Side-chain swaps in an antibody Fv against an ABM domain-containing protein

The target was an ABM domain-containing protein from the Bacteroidota/Chlorobiota group.

Target sequence: MGKVVFSIRYEVLEDKLEDYFDVIRELKNIIDAEELEDYKVYKVHGKKNQFAELYTFASQEAYDNFDDDPDERVDILMSKLSDLLKPGTSEYLTLKEI

Starting Fv, numbered sequentially along each chain: VH: QVQLQQPGAELVRPGASVKLSCKASGYISNFAIINWFKQRPDQGLEWIGRILWGFEATHYNQKFKDKAILTVDRSSSTAYMQLSSLTSEDSAVYYCTRNKELGDPNSALGYWGQGTSVTVSS VL: DVVMTQTPLSLPVSLGDQASISCRSSQTVEDDDGITYLHWYLQKPGQSPKLLIYKVSNRDSGVPDRFSGSGSGTDFTLKISRVEAEDLGVYFCSQSLEDPPTFGGGTKLEIK

The two are predicted to dock like this:
């Protein structure tokens, strides 16, 4: 059983880009959980205002346990992030390592 | 553990819209997927669509694409389904559910609200 | 859409009997990793459905071991080794590999 990656790709509202980068910076600083092996955020090459977050877990069980006892600060930041996204542009995939 | 709370009944007029609520009584993960189902006694359970809690990524059954709109209000811990242009065909019990496995749209449905009975009066 | 066909539609039993419910899918519901997305739910009168068995044979938390699931391909079975009064209601199989996820028409487990 390999690693599991949750990927979420979206477009950020053009006038909210600075707020988005502030939220991501703070998320990167504080997101830390035993279940979460890695958290990376990418700009989509060749596109405007499009980004992807990748959450890496050691297993599906780790992923399922990741958010059982959440850090309230992380939850607040994710709530802020959701308000910055262009509606209807979010796409996600759960990926399993081969 | 999350519990999903739905109002028991809604009585609405033909042609109107209704917004059905699904309130999480505890913490619900940003990676949770909320599905919505329609149940009529003679037609079983039909999937309407799903929404990813933290990012509002939606997928709809094509049959309901022009009927239903799914949203989340994180501040009130409530998912919503708005049904428009109501007819007697929309009279049913509507359930919200959360997937058992986070971030997996193929997951079994581990948590169910108690359902809202919508009656469209003629 | 993947059609889920359950038999029987009604299953009268005496308490203590073994019960067996069949589910057939119109196509396989197995992903490339060999995972079969076939699940079983129980809906008691006046209640919402509750998950019993997921991915063919895995019991959900709190489900008694008298419930077991099996099957492969397109043919699946739910068995109850000794029916108790709290087991009465409508059983649904469901697939969740293909959108839209779909349910069988249900099997009503009822007293003779």
């Amino acid at each position: 059983m390999g690693k599991v990656v949750f990927s979420i790709r979206y477009e950020v509202l053009e006038d909210k880009l600075e707020d988005y980068f502030d939220v991501i910076r703070e998320l990167k600083n504080i997101i830390d959980a035993e279940e979460l092996e890695d958290y990376k955020v990418y700009k989509v090459h060749g596109k405007k205002n499009q980004f992807a977050e990748l959450y890496t877990f050691a297993s599906q069980e780790a992923y399922d346990n990741f958010d059982d006892d959440p850090d309230e600060r992380v939850d607040i930041l994710m709530s802020k992030l959701s308000d910055l996204l262009k509606p209807g542009t979010s796409e996600y995939l759960t990926l399993k390592e081969i | 553990q999350v519990q999903l709370q739905q109002p028991g009944a809604e009585l609405v007029r033909p042609g109107a819209s209704v917004k059905l609520s699904c309130k999480a009584s505890g913490y619900i993960s940003n990676f949770a997927i909320i599905n919505w189902f329609k149940q009529r006694p003679d037609q079983g359970l039909e999937w309407i669509g799903r929404i990813l809690w933290g990012f509002e990524a939606t997928h709809y059954n094509q049959k309901f694409k022009d009927k239903a709109i799914l949203t989340v209000d994180r501040s009130s811990s409530t998912a919503y389904m708005q049904l428009s242009s109501l007819t007697s065909e929309d009279s049913a019990v509507y359930y919200c559910t959360r997937n058992k496995e986070l971030g997996d749209p193929n997951s079994a449905l581990g948590y169910w609200g108690q359902g809202t009975s919508v009656t469209v009066s003629s | 859409d993947v059609v889920m066909t359950q038999t029987p539609l009604s299953l009268p039993v005496s308490l203590g009997d073994q019960a067996s419910i069949s589910c057939r899918s119109s196509q396989t519901v197995e992903d490339d990793d060999g995972i079969t997305y076939l699940h079983w739910y129980l809906q008691k009168p006046g209640q919402s459905p509750k998950l019993l068995i997921y991915k063919v044979s895995n019991r959900d938390s709190g489900v008694p071991d008298r419930f077991s699931g099996s099957g492969s391909g397109t043919d699946f079975t739910l068995k109850i080794s000794r029916v108790e009064a709290e087991d009465l209601g409508v059983y649904f199989c469901s697939q969740s590999l293909e959108d839209p996820p779909t349910f069988g028409g249900g099997t009503k487990l009822e007293i003779k």

All structures and binding effects described here were computed, and none was measured in a laboratory.

The first variant swapped F to N at VH position 55 (CDR-H2) and G to P at VH position 103 (CDR-H3). Predicted binding went down relative to the starting design. VH F55 had rested on target I8 and Y10 and made a backbone hydrogen bond to S90, whereas the small, polar asparagine only grazed them. Proline reached target F6 and Y63 but lost glycine's backbone hydrogen bond to T94. Either swap could have been responsible.

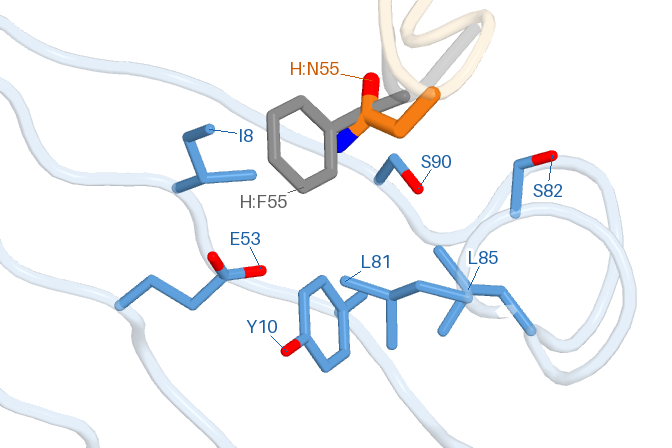
F to N at VH 55 near target I8, Y10 and S90, with the old side chain gray, the new one orange and target residues blue. Each close-up shows one of several predicted models, with close polar atoms joined by dashes; the text goes by what most predictions agree on, which may be fewer bonds.

Next came G to D at VH position 54 (CDR-H2) and P to S at VH position 105 (CDR-H3). For predicted binding, the pair was harmful. Aspartate gained a backbone hydrogen bond to target S82, which glycine had only brushed, and serine stayed as marginal to target Y92 as proline. These contacts did not explain the decline.

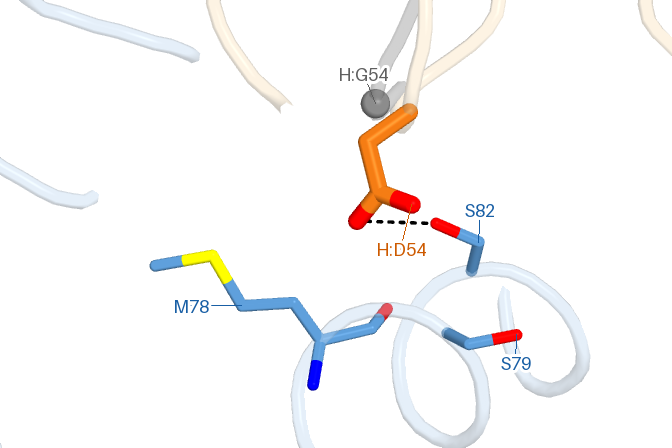
G to D at VH 54, with target M78, S79 and S82.

With F to K at VH position 31 (CDR-H1) and L to I at VH position 102 (CDR-H3), the complex was predicted to be looser. VH F31 had nestled among target F6, Y55, Y63 and F66. Lysine hydrogen-bonded to the backbone of the last two but packed only against Y63, plausibly a poor trade in an aromatic cluster. Isoleucine also lost leucine's contact with target D64.

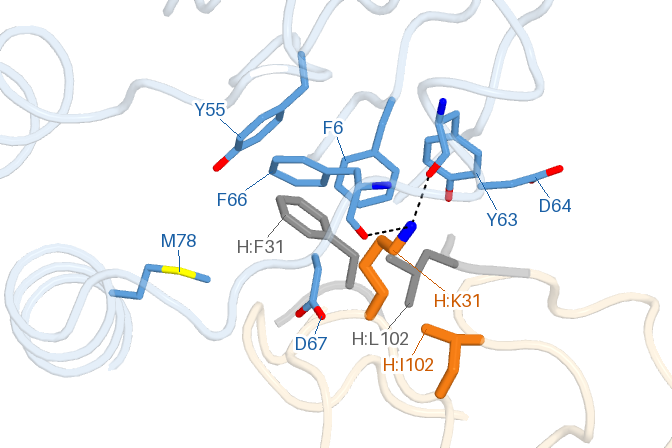
F to K at VH 31 and L to I at VH 102, with target F6, Y55, Y63, D64 and F66.

Given S to L at VH position 29 (CDR-H1) and A to S at VH position 57 (CDR-H2), the model engaged the target about as well as before. Leucine replaced a hydrogen bond to target D67 with packing, while the new serine bonded to the backbone of target S90 and kept contact with Y92. Gains and losses may have cancelled, and the starting design was retained.

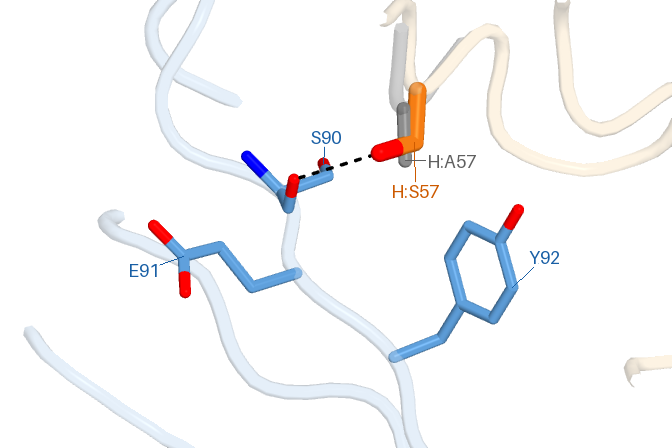
A to S at VH 57, with target S90, E91 and Y92.

On swapping G to L at VH position 54, predicted binding went up sharply. Glycine had hardly met the target, but leucine packed against target I8 on a strand and M78 on a helix. Its neighbour VH F55 also gained contact with target S82 and L85. A greasy side chain had probably filled vacant hydrophobic space. This became the best design so far.

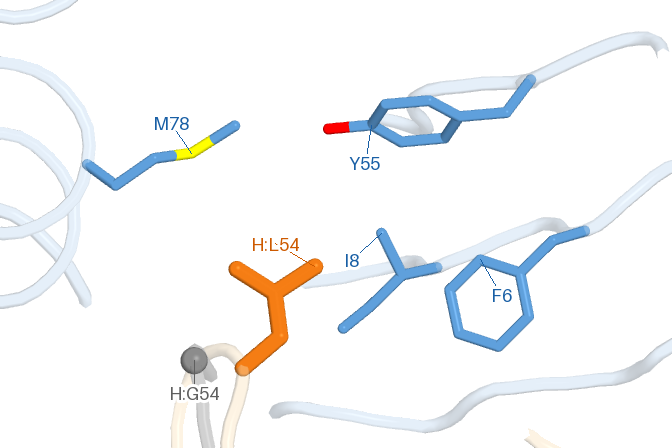
G to L at VH 54, with target F6, I8, Y55 and M78.

The following variant combined Y to A at VH position 27 (CDR-H1) with L to P at VH position 52 (CDR-H2). This was very harmful to predicted binding. Alanine touched target D67 but lost tyrosine's hydrogen bonds to the backbone of D68 and D69. Proline kept leucine's contact with target Y92 but not with F6. The whole binder shifted, and VH L54 came away from target I8.

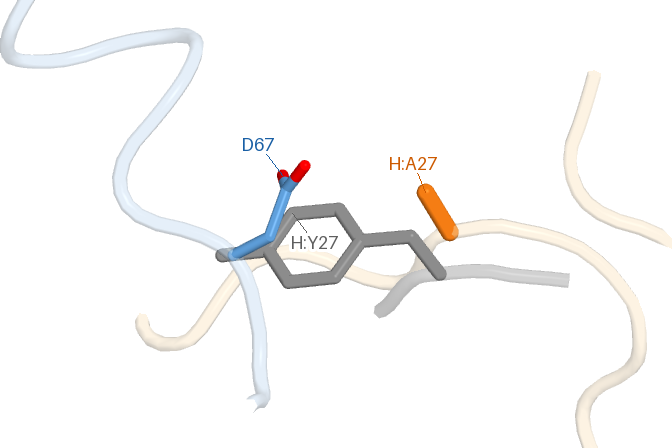
Y to A at VH 27 near target D67, with the old binder laid onto the new pose.

A binder bearing L to V at VH position 54 and F to M at VH position 55 was expected to form a much looser complex than the best design so far. The shorter valine touched target M78 but no longer I8. Methionine kept much of phenylalanine's footprint but gave up target M78 and S82. Together they seemed to underfill this hydrophobic patch.

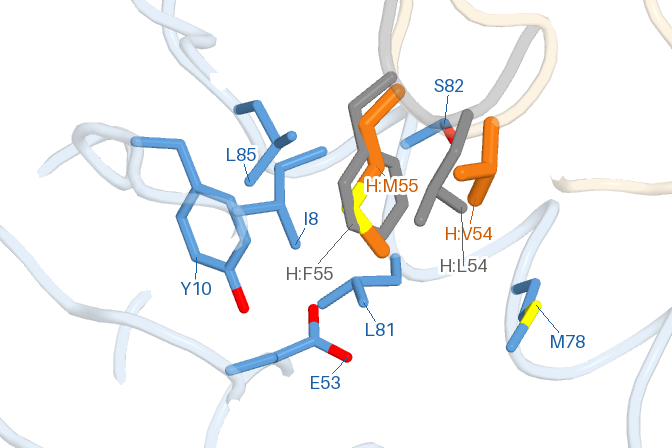
L to V at VH 54 and F to M at VH 55, with target I8, Y10, M78, S82 and L85.

With I to V at VH position 33 (CDR-H1) and G to L at VH position 103, predicted engagement matched the best design so far. Leucine exchanged glycine's backbone bond to target T94 for packing against F6, F57, Y63 and F66. Valine, however, withdrew from target Y92, and VH F31 lost target F6, perhaps offsetting any gain. Neither swap was kept.

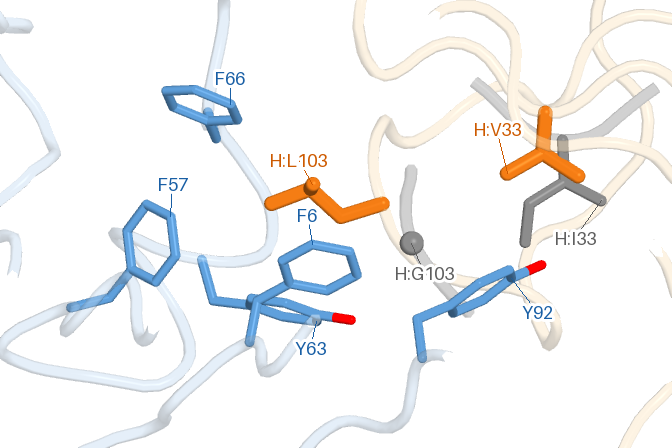
I to V at VH 33 and G to L at VH 103, with target F6, F57, Y63, F66 and Y92.

After a swap of Y to N at VH position 27, predicted binding fell. Tyrosine had lain against target D68 and D69 and hydrogen-bonded to their backbone, while asparagine touched only P70. Although it can also form hydrogen bonds, it probably lacked the reach and broad face to hold this loop.

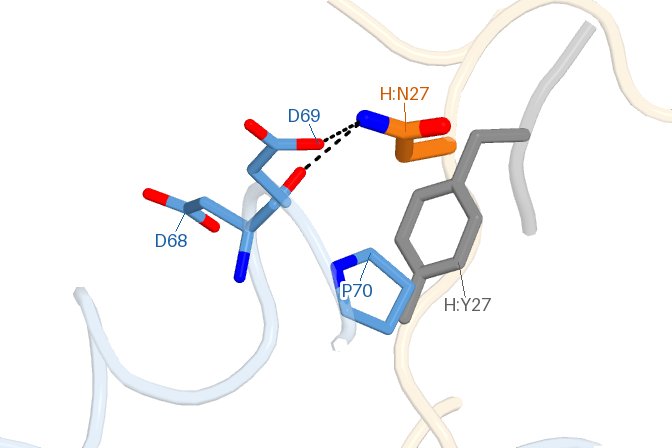
Y to N at VH 27, with target D68, D69 and P70.

Another variant paired S to T at VH position 29 with L to I at VH position 102. In the prediction, this was detrimental. Threonine packed on target D67, where serine had only skimmed D68. Isoleucine lost the backbone hydrogen bond that leucine made to target Y63 in this design, though the two effects could not be separated.

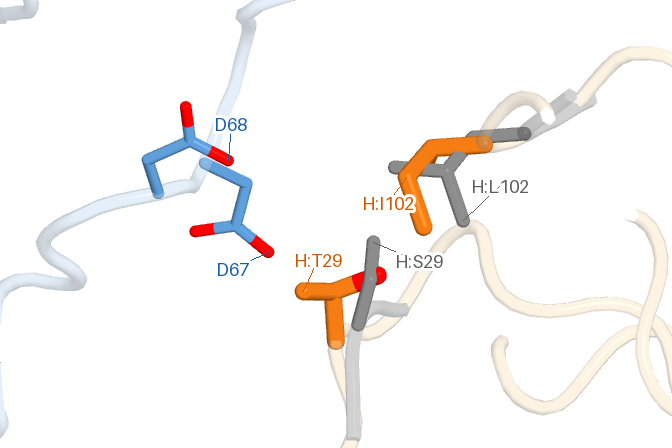
S to T at VH 29 and L to I at VH 102, with target D67 and D68.

The complex with G to F at VH position 103 and L to F at VL position 97 (CDR-L3) was predicted to be tighter. VH F103 gave up the backbone bond to target T94 and settled among F6, F57, Y63 and F66, a natural setting for a nonpolar ring. VL 97 had no stable target contact before or after. That made the VH swap the likelier cause, although it was not tested alone. Both were carried forward.

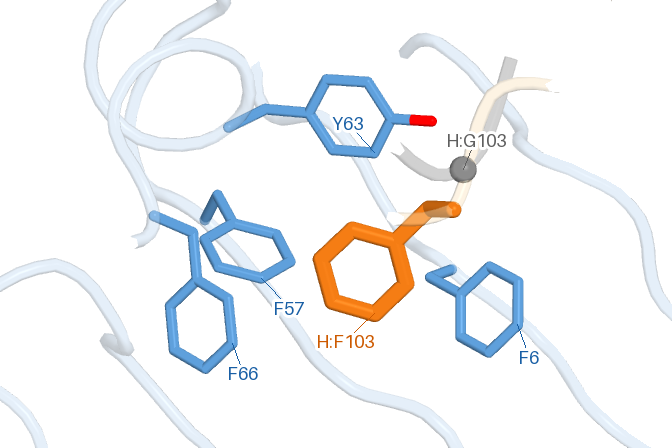
G to F at VH 103, with target F6, F57, Y63 and F66.

With F to Y at VH position 55 and F to V at VH position 103, the target was predicted to be engaged better than by the best design so far. Tyrosine preserved the ring's contacts with target I8, Y10, E53 and L85 and the backbone bond to S90. It also added hydrogen bonds to target E53 and Y55, presumably through its hydroxyl. Valine retained only target F6 and Y63, so a large ring at VH 103 appeared dispensable. The credit could not be divided, and both swaps were kept.

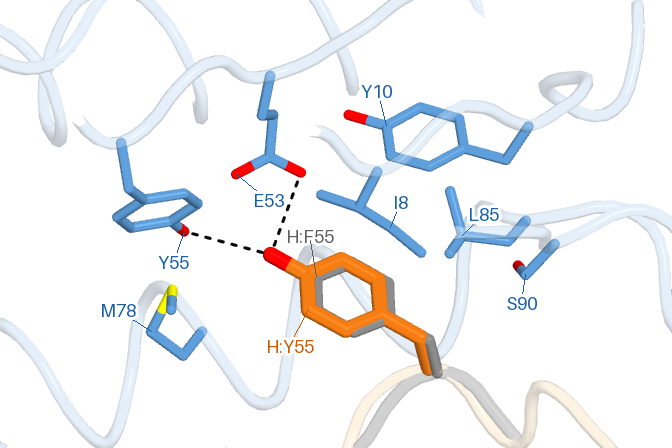
F to Y at VH 55, with target I8, Y10, E53, Y55, L85 and S90.

When Y to E at VH position 55 was joined by D to I at VH position 104 (CDR-H3), predicted binding dropped steeply. Aspartate had touched target Y63 and sat near the like-charged D64, but the model could not place the new variant reliably, so its contacts were unknown. One possible cause was trading a well-packed ring for a negative charge beside target E53.

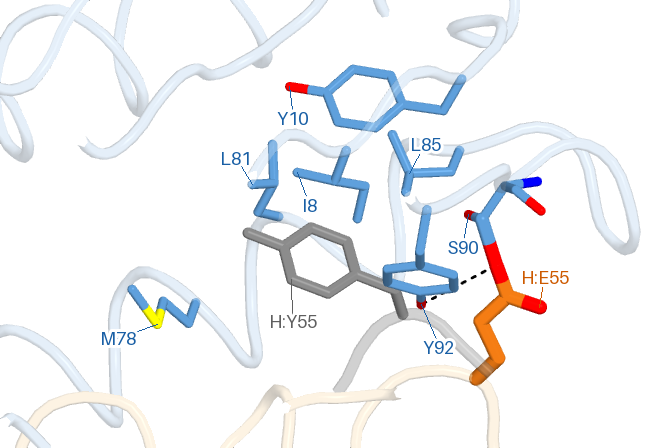
Y to E at VH 55, with target I8, Y10, L85 and S90.

For predicted binding, L to Y at VH position 54 was highly damaging. In the best design so far, leucine packed on target M78 and S82 and made a backbone hydrogen bond to S82. Tyrosine touched M78 and S79 instead and lost that bond, suggesting that the ring did not fit leucine's space against the helix.

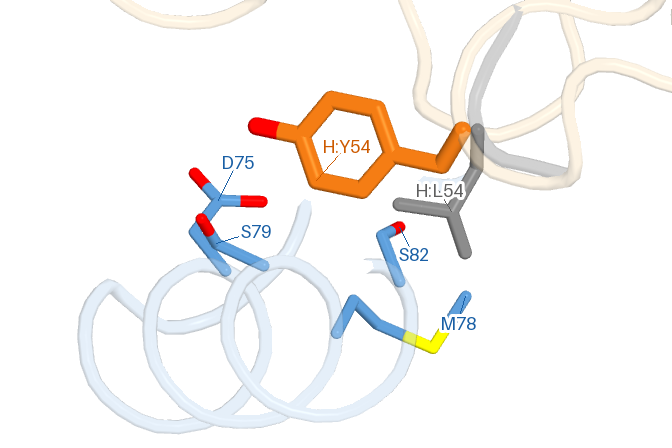
L to Y at VH 54, with target D75, M78, S79 and S82.

With L to W at VH position 54, the modelled complex was far looser than with the best design so far. Tryptophan also moved from target S82 to S79. It hydrogen-bonded to the backbone of target M78, but VH Y55 lost target L85 and VH N30 lost its backbone bond to target D68. Extra bulk here seemed to unsettle other contacts.

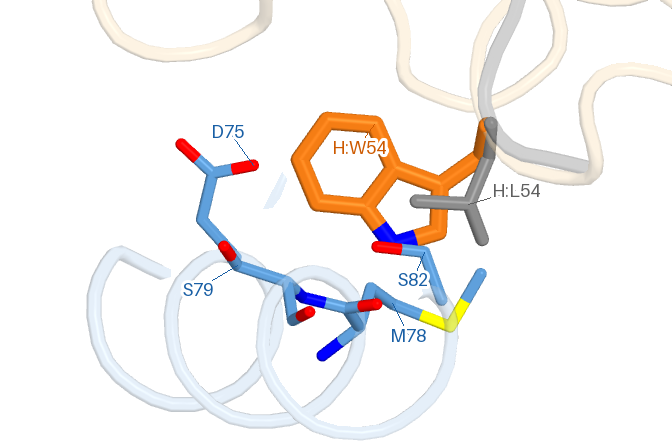
L to W at VH 54, with target D75, M78, S79 and S82.

With only L to I at VH position 102, the target was engaged about equally well in the prediction. Leucine had touched target F66 and D67. Isoleucine kept F66, which VH V103 now reached too. This tolerance hinted that the partner swaps mattered more in the earlier pairs containing isoleucine, although those had different backgrounds. Leucine stayed.

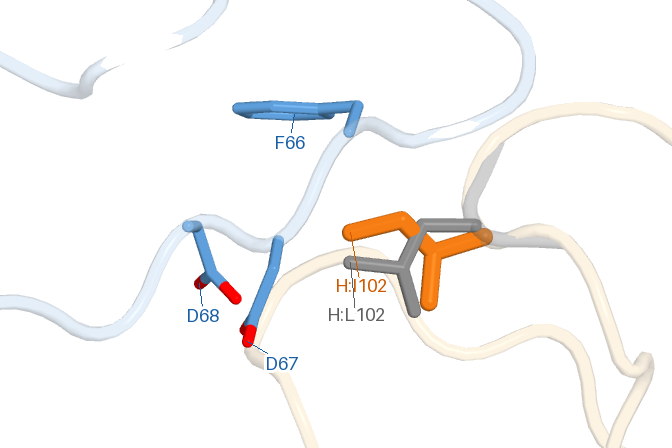
L to I at VH 102, with target F66, D67 and D68.

On swapping L to D at VH position 52, predicted binding went down sharply. Both side chains packed against target Y92, and VH Y55 lost contact with target L85. The contacts explained little of so large an effect, but burying a carboxylate against an aromatic surface was probably costly.

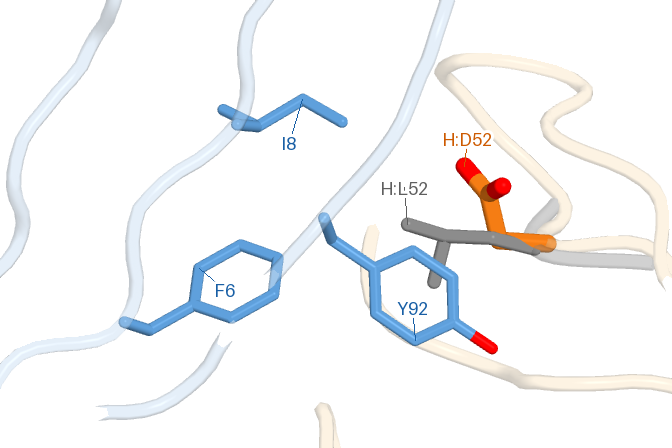
L to D at VH 52, with target F6, I8 and Y92.

The best design overall carried L54, Y55 and V103 in VH and F97 in VL. It was predicted to bind far better than the starting design, and its interface was modelled with confidence.

Final sequence: VH: QVQLQQPGAELVRPGASVKLSCKASGYISNFAIINWFKQRPDQGLEWIGRILWLYEATHYNQKFKDKAILTVDRSSSTAYMQLSSLTSEDSAVYYCTRNKELVDPNSALGYWGQGTSVTVSS VL: DVVMTQTPLSLPVSLGDQASISCRSSQTVEDDDGITYLHWYLQKPGQSPKLLIYKVSNRDSGVPDRFSGSGSGTDFTLKISRVEAEDLGVYFCSQSFEDPPTFGGGTKLEIK

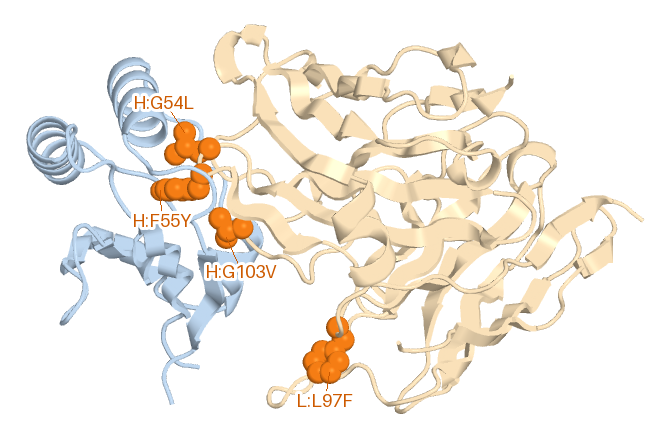
The final complex, with the target pale blue, the binder pale orange and side chains that differ from the start as orange spheres.

The predictions favored a snug hydrophobic fit centred on CDR-H2. The clearest preference was for leucine at VH 54, against target M78 and S82, where glycine left space unused and tyrosine and tryptophan seemed too bulky. VH 55 appeared to need a ring on target I8, Y10 and L85, with tyrosine adding hydrogen bonds to target E53 and Y55. Leucine suited VH 52 beside target Y92, and tyrosine suited VH 27 at the loop around target D68. The target's aromatic cluster around F6, Y63 and F66 seemed to favor phenylalanine at VH 31 and a nonpolar side chain such as valine at VH 103. Evidence for VH 31, 55 and 103 came only from paired swaps, and VH 102 accepted leucine or isoleucine.

The predictions argued against placing charges on these hydrophobic surfaces, shrinking the rings at VH 27 and 55, or enlarging VH 54 to an aromatic. New hydrogen bonds looked most useful when the existing packing was preserved.